Mutating a nanobody against the universal stress protein UspA

The target was the universal stress protein UspA from a Clostridiales bacterium, and the binder was a nanobody. The site combined an exposed strand of the target with nearby helices and a loop. All structures and binding outcomes described here came from computational prediction, and none was measured in an experiment.

Target sequence: MGKSHNVLICVTRQRSCERLIRVGYERSKLSGGKPYVIHVAPIGENFLGNPKEGEALDYLFDISKQVGAEMTVLRSDEVVEVLSSFSEKHGIGIMVLGEPPKSQHKSNIIERLKRKLKDVEFIVVPA

Starting nanobody: QVQLVESGGGLVQAGDSLRLSCAASGRTSSVLTMAWFRQAPGKEREFVAAITWVTSRTYYADSVRGRFTISKDNAKNTVNLRMNSLKSEDTAIYYCAAMEPITTTGFTEREEYAYWGQGTQVTVSS

The two are predicted to dock like this:
Amino acid sequence: MGKSHNVLICVTRQRSCERLIRVGYERSKLSGGKPYVIHVAPIGENFLGNPKEGEALDYLFDISKQVGAEMTVLRSDEVVEVLSSFSEKHGIGIMVLGEPPKSQHKSNIIERLKRKLKDVEFIVVPA
Amino acid sequence: QVQLVESGGGLVQAGDSLRLSCAASGRTSSVLTMAWFRQAPGKEREFVAAITWVTSRTYYADSVRGRFTISKDNAKNTVNLRMNSLKSEDTAIYYCAAMEPITTTGFTEREEYAYWGQGTQVTVSS
């Protein structure tokens, strides 16, 4: 079939969700693809960095629905595998991510994703 | 890594009520959605009800809406299914299932569930 124009918006913190979702939604309008919102919470960490996890998930659901994005939330320490598998399952052609915090620059998650997903365009949004 | 054990099945008359329970053990902290599915003789396993663990949102198949209630007990790591106004078409093996994702669309498909119980028989006679 044709190449996918679907957009995966990878959110990590509640404070940045709206900015990332806006960027991804605008790009989905340009590409004509479907927007997806995903949050992969590390084991033992609060969803979106918010100790009130129920409120965090309700908030994420509301803003995802406003842009017509399918929302997925899960707990995993294997973020590269999860994002890669999700991207292949849903035909993701464009991935939107926030710039990692300085403490995590050595993990190089974005570079690992770029190596695994060579046909995907990456949009890294500054803090 | 997650074990699920159902209980509460049995033989009842049409119009009766039953309560099924599903006890979860193992690495349960990663489980974010639990569900009940059922399988009648000669039919495929079908979705009955689901509950999200963190937000406690509940979802029901149309055939059971208004008659069945899914609930959870965090202290006991259990999910319950209260089945009221039982009909003969509710006769099935009922399975407890669990998955890690919370999703807006994928919770009704059996393929999204990684963990399953052995099932408990519910038989409704007329």
């Amino acid at each position: 079939m044709g190449k996918s124009h679907n957009v995966l918006i990878c959110v990590t913190r509640q404070r940045s969700c709206e900015r990332l979702i806006r960027v991804g939604y605008e790009r989905s309008k340009l590409s004509g693809g479907k927007p997806y919102v995903i949050h992969v919470a590390p084991i033992g960490e609060n969803f979106l960095g918010n100790p009130k996890e129920g409120e965090a998930l309700d908030y994420l659901f509301d803003i995802s629905k406003q842009v017509g994005a399918e929302m997925t939330v899960l707990r995993s320490d294997e973020v590269v595998e999860v994002l890669s598998s999700f991207s292949e399952k849903h035909g993701i052609g464009i991935m939107v991510l926030g710039e990692p915090p300085k403490s995590q620059h050595k993990s190089n998650i974005i570079e690992r994703l770029k190596r695994k997903l060579k046909d995907v365009e990456f949009i890294v949004v500054p803090a | 890594q997650v074990q699920l054990v159902e209980s509460g099945g049995g033989l009842v008359q049409a119009g009766d009520s039953l309560r099924l329970s599903c006890a979860a053990s193992g690495r349960t902290s990663s489980v974010l959605t639990m569900a009940w599915f059922r399988q009648a003789p000669g039919k495929e396993r079908e979705f009955v009800a689901a509950i999200t663990w963190v937000t406690s949102r509940t979802y029901y198949a149309d055939s059971v809406r208004g008659r069945f209630t899914i609930s959870k007990d965090n202290a006991k790591n259990t999910v319950n299914l209260r089945m009221n106004s039982l009909k003969s078409e509710d006769t099935a093996i009922y399975y407890c299932a669990a998955m890690e994702p919370i999703t807006t669309t994928g919770f009704t498909e059996r393929e999204e569930y990684a963990y399953w119980g052995q099932g408990t028989q519910v038989t409704v006679s007329s």

Residues are numbered sequentially along each chain, not by an antibody scheme. In the starting model, the nanobody's CDR3 loop ran along the target strand from Glu70 to Leu74, with binder Ile102 and Thr104 pairing backbone to backbone with it. Leu32 of CDR1 rested on target Phe47 and Leu74, while Val54 and Thr55 of CDR2 met the helix bearing target Leu57. Salt bridges joined binder Arg57 to target Asp58 and binder Glu112 to target Lys89.

Mutant 1. With T104P in CDR3, the predicted interaction suffered greatly relative to the starting design. Thr104 had packed against target Phe61 and Met71 and hydrogen-bonded to the Met71 backbone through both its main chain and its side chain. The mutant could not be placed reliably on the target. Proline has neither an amide hydrogen nor a hydroxyl, so it probably could not sustain this pairing.

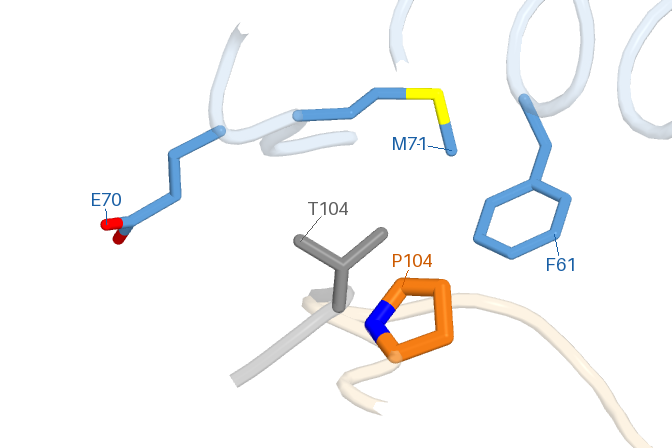
T104P is shown near target Phe61, Glu70 and Met71, with the old side chain gray, the new one orange and the target's residues blue. Each close-up shows one of several predicted models, with close polar atoms joined by dashes; the text counts only contacts that most of the models share.

Mutant 2. T104A was also built from the starting design and was predicted to be a much weaker binder. No dependable binding mode emerged, although alanine can still form backbone hydrogen bonds. This suggested that the threonine side chain itself mattered, through its bond to target Met71, its packing on Phe61 and Met71, or both.

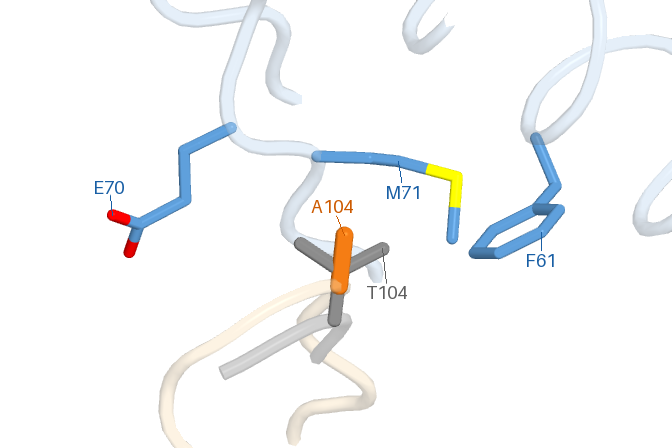
T104A is shown near target Phe61, Glu70 and Met71.

Mutant 3. Versus the starting design, T103Y in CDR3 was predicted to bind far worse. Thr103 had hydrogen-bonded to the backbone of target Met71, and with tyrosine the nanobody's position became uncertain. A large ring may have been hard to accommodate where the backbones ran so close together.

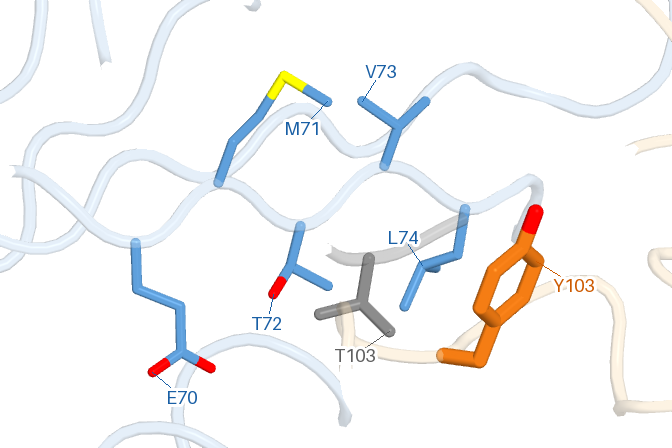
T103Y is laid onto the earlier design's pose, along target Glu70 to Leu74.

Mutant 4. L32D in CDR1 was computed to be strongly unfavorable for binding. Leu32 had lain against target Phe47 and Leu74, whereas the aspartate mutant gave no convincing complex. Burying a carboxylate on this nonpolar patch would probably strip it of water without offering a partner in return.

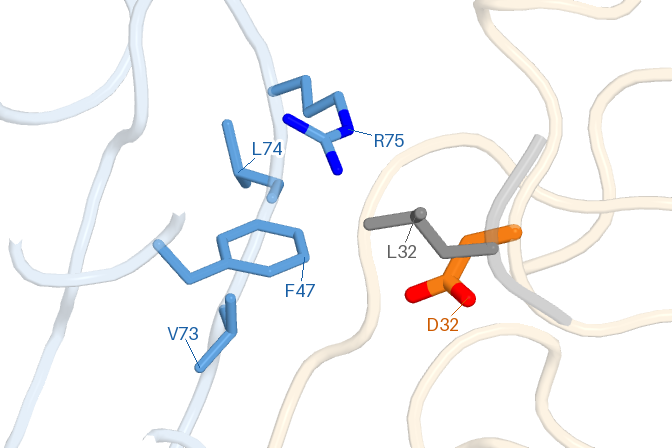
L32D is laid onto the earlier design's pose, near target Phe47, Val73, Leu74 and Arg75.

Mutant 5. Due to L32I, the modelled interaction was severely undermined. Isoleucine is as large and roughly as nonpolar as leucine, yet no reliable arrangement replaced the contacts with target Phe47 and Leu74. It branches closer to the backbone, so shape appeared to matter here as well as hydrophobicity. The starting design remained the best design so far.

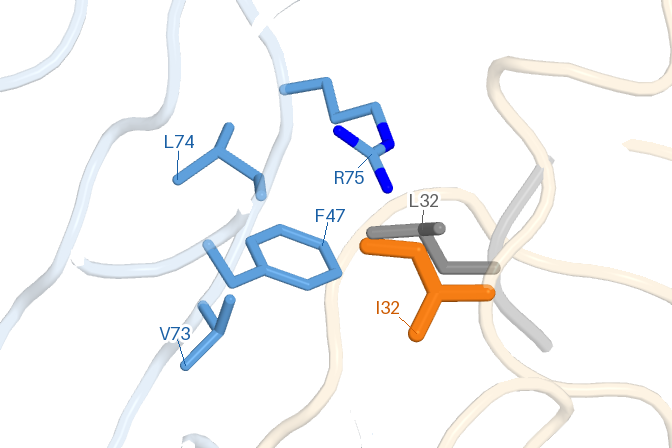
L32I is shown near target Phe47, Val73, Leu74 and Arg75.

Mutant 6. The S29E change in CDR1 greatly helped predicted binding. Ser29 had only grazed target Arg75, but the longer glutamate packed against target Ile43, and binder Val54 gained contact with target Phe47. The added packing may have helped, as may a negative charge in the neighborhood of Arg75, although no salt bridge appeared there. S29E was carried forward as the best design so far.

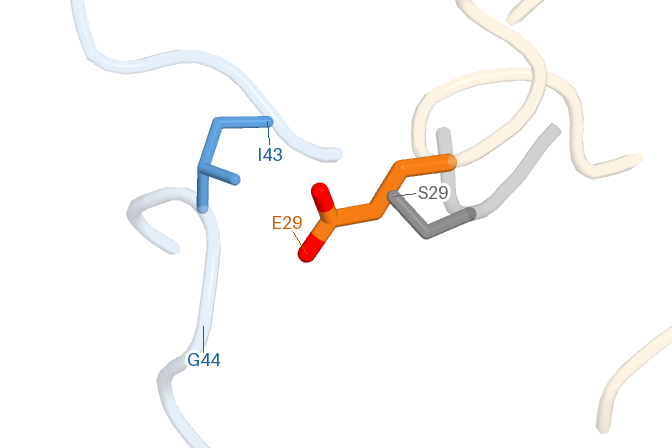
S29E is shown near target Ile43 and Gly44.

Mutant 7. With S30N/V54L, in CDR1 and CDR2, the predicted interaction was essentially unaffected. Asn30 brushed target Ile43 as well as Arg75, which serine had grazed, and Leu54 kept target Phe47 and Leu57 but let go of Glu53. Binder Arg57 gained a salt bridge to target Asp62, and binder Thr103 and Thr104 gained hydrogen bonds to target Thr72 and Glu70, respectively. Against that, binder Leu32 and Thr104 lost packing on target Leu74 and Met71, and binder Thr105 lost its hydrogen bond to target Glu70. Gains and losses apparently balanced, and the pair was not kept.

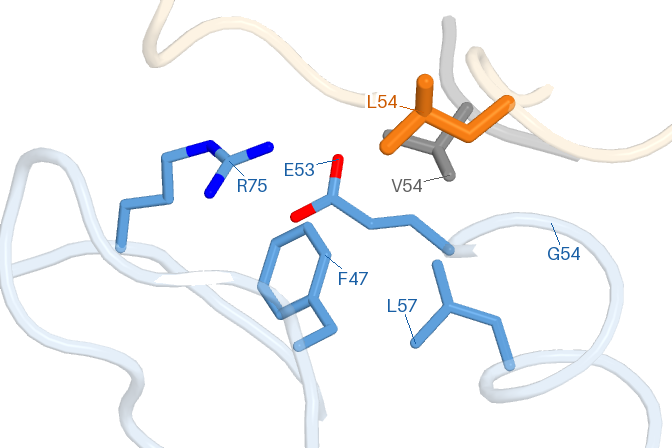
V54L is shown near target Phe47, Glu53, Gly54 and Leu57.

Mutant 8. S30N alone, built from the best design so far, was predicted to be neither clearly stronger nor weaker. Asparagine again only skimmed target Ile43 and Arg75, while binder Leu32 picked up target Val73. Exchanging small, neutral polar residues at the rim seemed to matter little, and serine was retained.

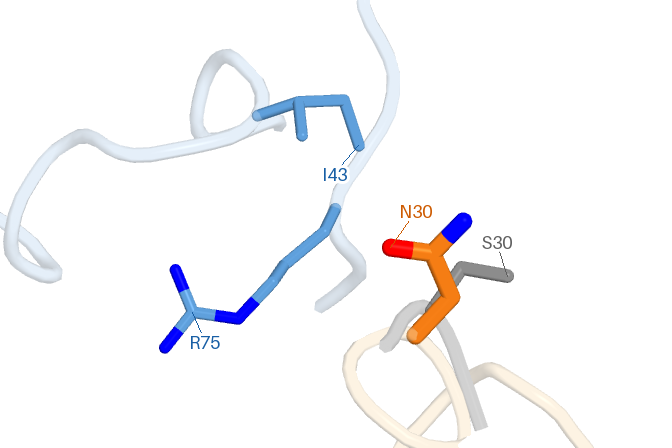
S30N is shown near target Ile43 and Arg75.

Mutant 9. Versus the best design so far, T55L/I102Y, in CDR2 and CDR3, was predicted to bind far worse. Leu55 kept threonine's contact with target Leu57 and added Gly54, while Tyr102 kept the backbone bond to target Val73 and added packing on Met71. Binder Leu32 reached target Val73 and binder Thr103 hydrogen-bonded to target Thr72, but binder Val54 left target Phe47. Since contacts were mostly gained, they did not explain the drop, and neither mutation could be singled out.

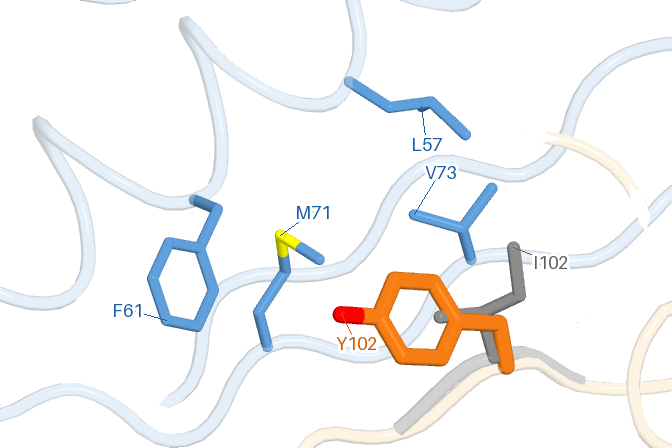
I102Y is shown near target Leu57, Phe61, Met71 and Val73.

Mutant 10. S30D was strongly unfavorable for predicted binding. Ser30 had made only glancing contact with target Arg75, yet the mutant had no trustworthy placement. Because the similarly shaped asparagine had been tolerated, the negative charge was the likely cause, though the contacts did not reveal why.

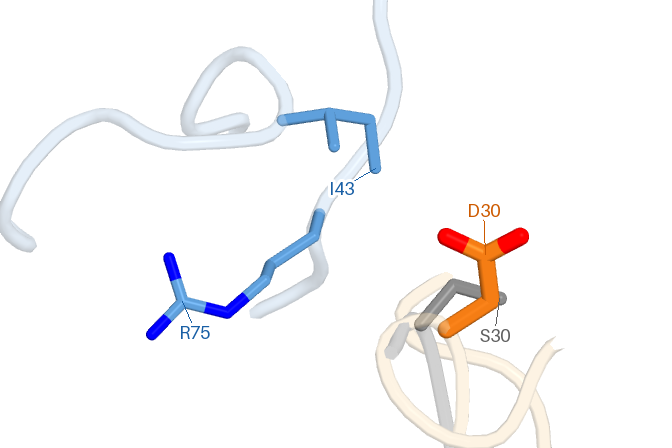
S30D is laid onto the earlier design's pose, near target Ile43 and Arg75.

Mutant 11. After V54F, the modelled interaction was largely undisturbed. Valine had touched target Phe47, Glu53 and Leu57. Phenylalanine kept Phe47 and Glu53 but lost Leu57, and binder Leu32 gained target Val73. Together with the mutant containing V54L, this suggested that position 54 accepted larger nonpolar side chains without profiting from them. Valine stayed.

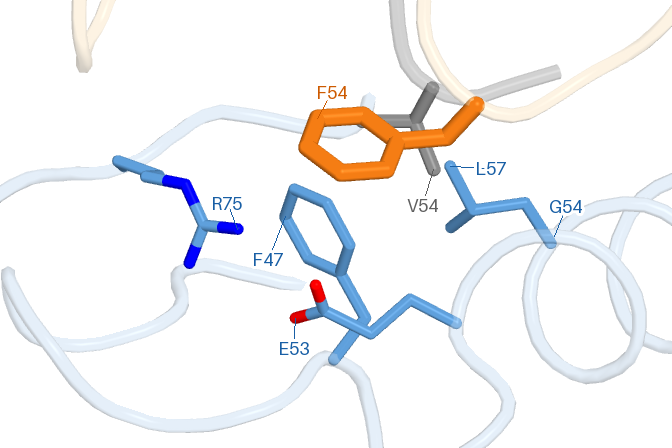
V54F is shown near target Phe47, Glu53, Gly54 and Leu57.

Mutant 12. The E29L/I102F change badly hurt predicted binding. Glu29 had rested on target Ile43 and Ile102 had paired with target Val73, but the mutant yielded no credible complex. Losing the charge at 29 or adding a ring at 102 could each have been responsible.

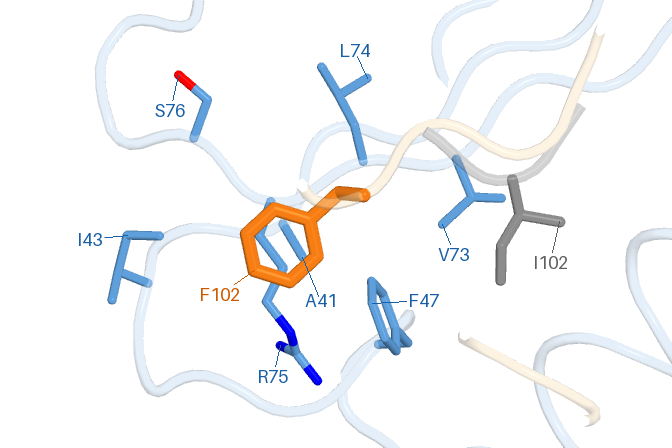
I102F is laid onto the earlier design's pose, with target Ile43, Phe47, Val73 and Leu74 among the residues drawn.

Mutant 13. With S30G/T103I, the predicted interaction suffered heavily. In the best design so far, Ser30 lay at the fringe of target Arg75 and Thr103 packed against target Thr72. The mutant's placement was too uncertain to read contacts from. Glycine may have loosened CDR1, or isoleucine, larger than threonine and lacking its hydroxyl, may have suited the strand poorly.

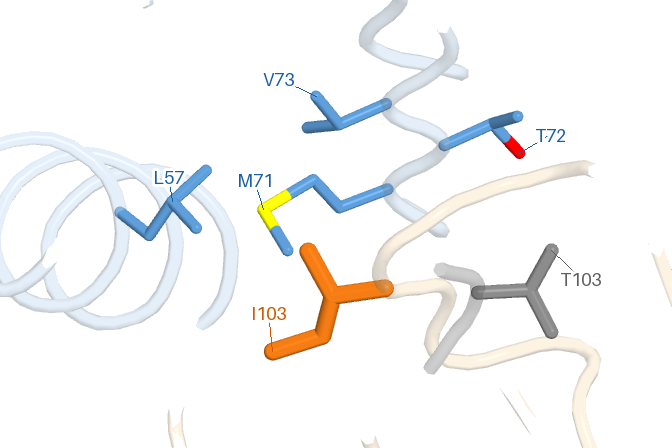
T103I is shown with target Leu57, Met71, Thr72 and Val73.

Mutant 14. E29D was built from the best design so far and was expected to bind about equally well. The shorter aspartate gave up the packing on target Ile43 and only brushed Arg75, while binder Leu32 lost target Leu74. The benefit at position 29 therefore seemed to owe more to the shared negative charge than to contact with Ile43. Glutamate was retained.

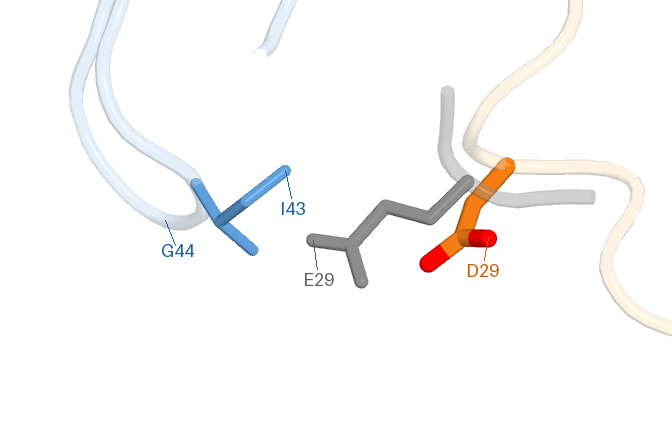
E29D is shown near target Ile43 and Gly44.

Mutant 15. Versus the best design so far, E100M/T105K in CDR3 was computed to bind far worse. Glu100 had lightly touched target Val73 and Leu74, and Thr105 had packed against and hydrogen-bonded to target Glu70. Lysine could in principle pair with that glutamate, but no reliable complex was obtained. The loss of threonine's close fit or of the charge at 100 may have been to blame.

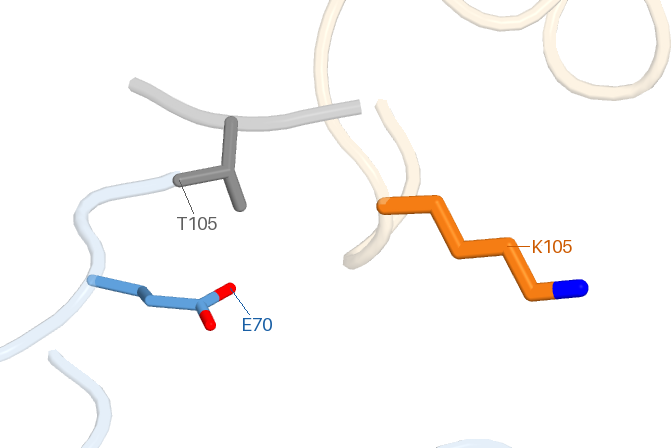
T105K is laid onto the earlier design's pose, near target Glu70.

Mutant 16. T55Y/I102W was predicted to be highly unfavorable. Tyr55 added target Gly54 to the existing Leu57 contact, and Trp102 kept its backbone bond while spreading over target Leu57, Met71 and Val73. Binder Leu32 and Pro101 also gained packing, though binder Arg57 came away from target Phe61. Again, the richer contacts did not account for the result. Every mutant with an aromatic residue at 102 had fared poorly, but each had carried another mutation too.

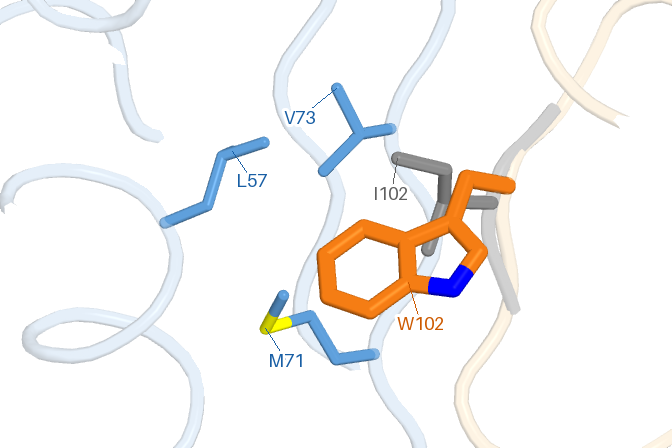
I102W is shown near target Leu57, Met71 and Val73.

Mutant 17. Due to T55E, the predicted interaction was sharply undermined. Thr55 had sat against target Leu57, whereas glutamate found no lasting partner and the nanobody shifted on the target. A carboxylate was probably ill suited to a helix face where Leu57 lay between the acidic Glu53 and Asp58.

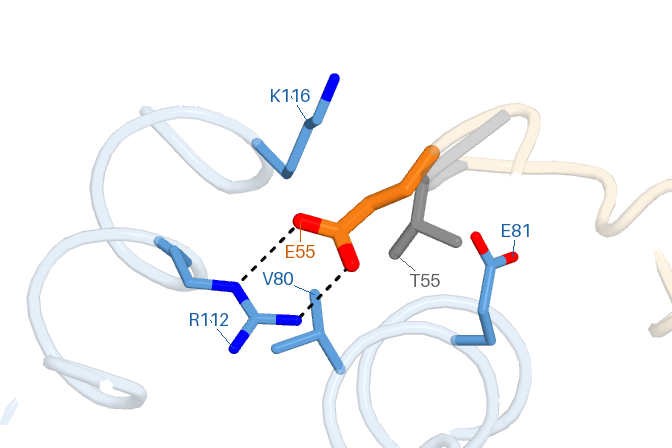
T55E is shown with the old binder laid onto the new pose, alongside target Val80, Glu81, Arg112 and Lys116.

Mutant 18. The P101V/T103S change in CDR3 helped predicted binding. Val101, like proline, only skimmed target Thr72, Val73 and Leu74, and Ser103 traded threonine's packing on target Thr72 for light contact with Met71 and Thr72. Binder Thr55 gained packing on target Asp58 and binder Arg57 a salt bridge to target Asp62, while binder Leu32 lost target Leu74. A more pliable CDR3 may have let CDR2 settle against the helix, but neither mutation was tested alone. Both were kept.

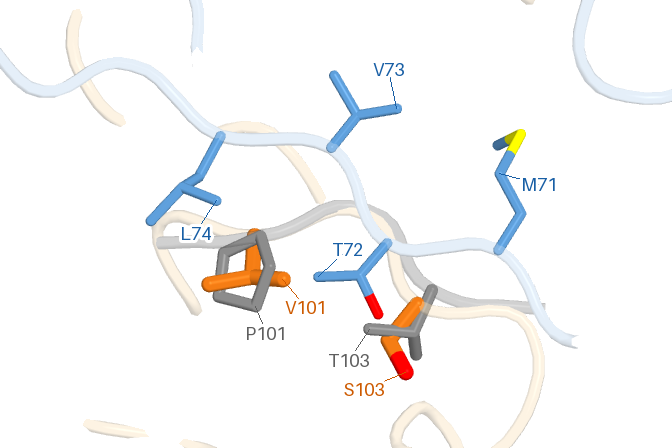
P101V/T103S is shown along target Met71, Thr72, Val73 and Leu74.

The best design overall was S29E/P101V/T103S, which was predicted to bind far better than the starting nanobody, with a confidently modelled interface.

Final nanobody: QVQLVESGGGLVQAGDSLRLSCAASGRTESVLTMAWFRQAPGKEREFVAAITWVTSRTYYADSVRGRFTISKDNAKNTVNLRMNSLKSEDTAIYYCAAMEVISTTGFTEREEYAYWGQGTQVTVSS

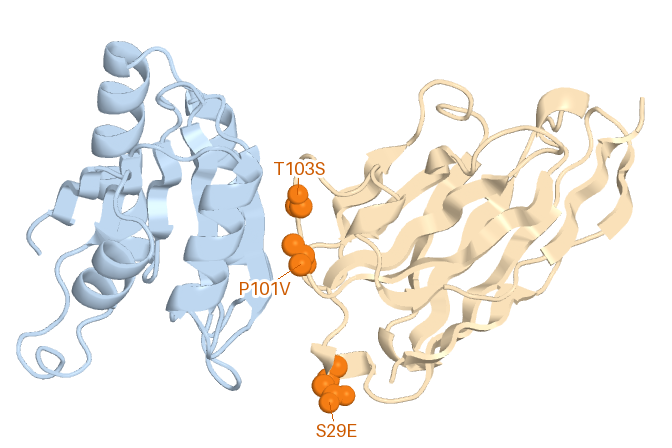
The whole final complex is shown with the target pale blue, the binder pale orange and the side chains that differ from the start as orange spheres.

Against this target, the predictions favored a CDR3 that paired with the exposed strand, joining binder Ile102 to target Val73 and binder Thr104 to target Met71. They favored threonine at 104, a small hydroxyl-bearing residue at 103, leucine at 32 against target Phe47, and an acidic residue at 29. Binder position 54 accepted nonpolar side chains of several sizes. The rest of the interface placed binder Thr55 on target Leu57 and Asp58 and binder Thr105 on target Glu70, with salt bridges from binder Arg57 to target Asp58 and Asp62 and from binder Glu112 to target Lys89.

In the binder, the predictions disfavored proline or alanine at 104, tyrosine at 103, isoleucine at 32, and negative charge at 30, 32 or 55. On the weaker evidence of paired mutations, they also argued against aromatic rings at 102 and bulky residues at 55, even where these added contacts.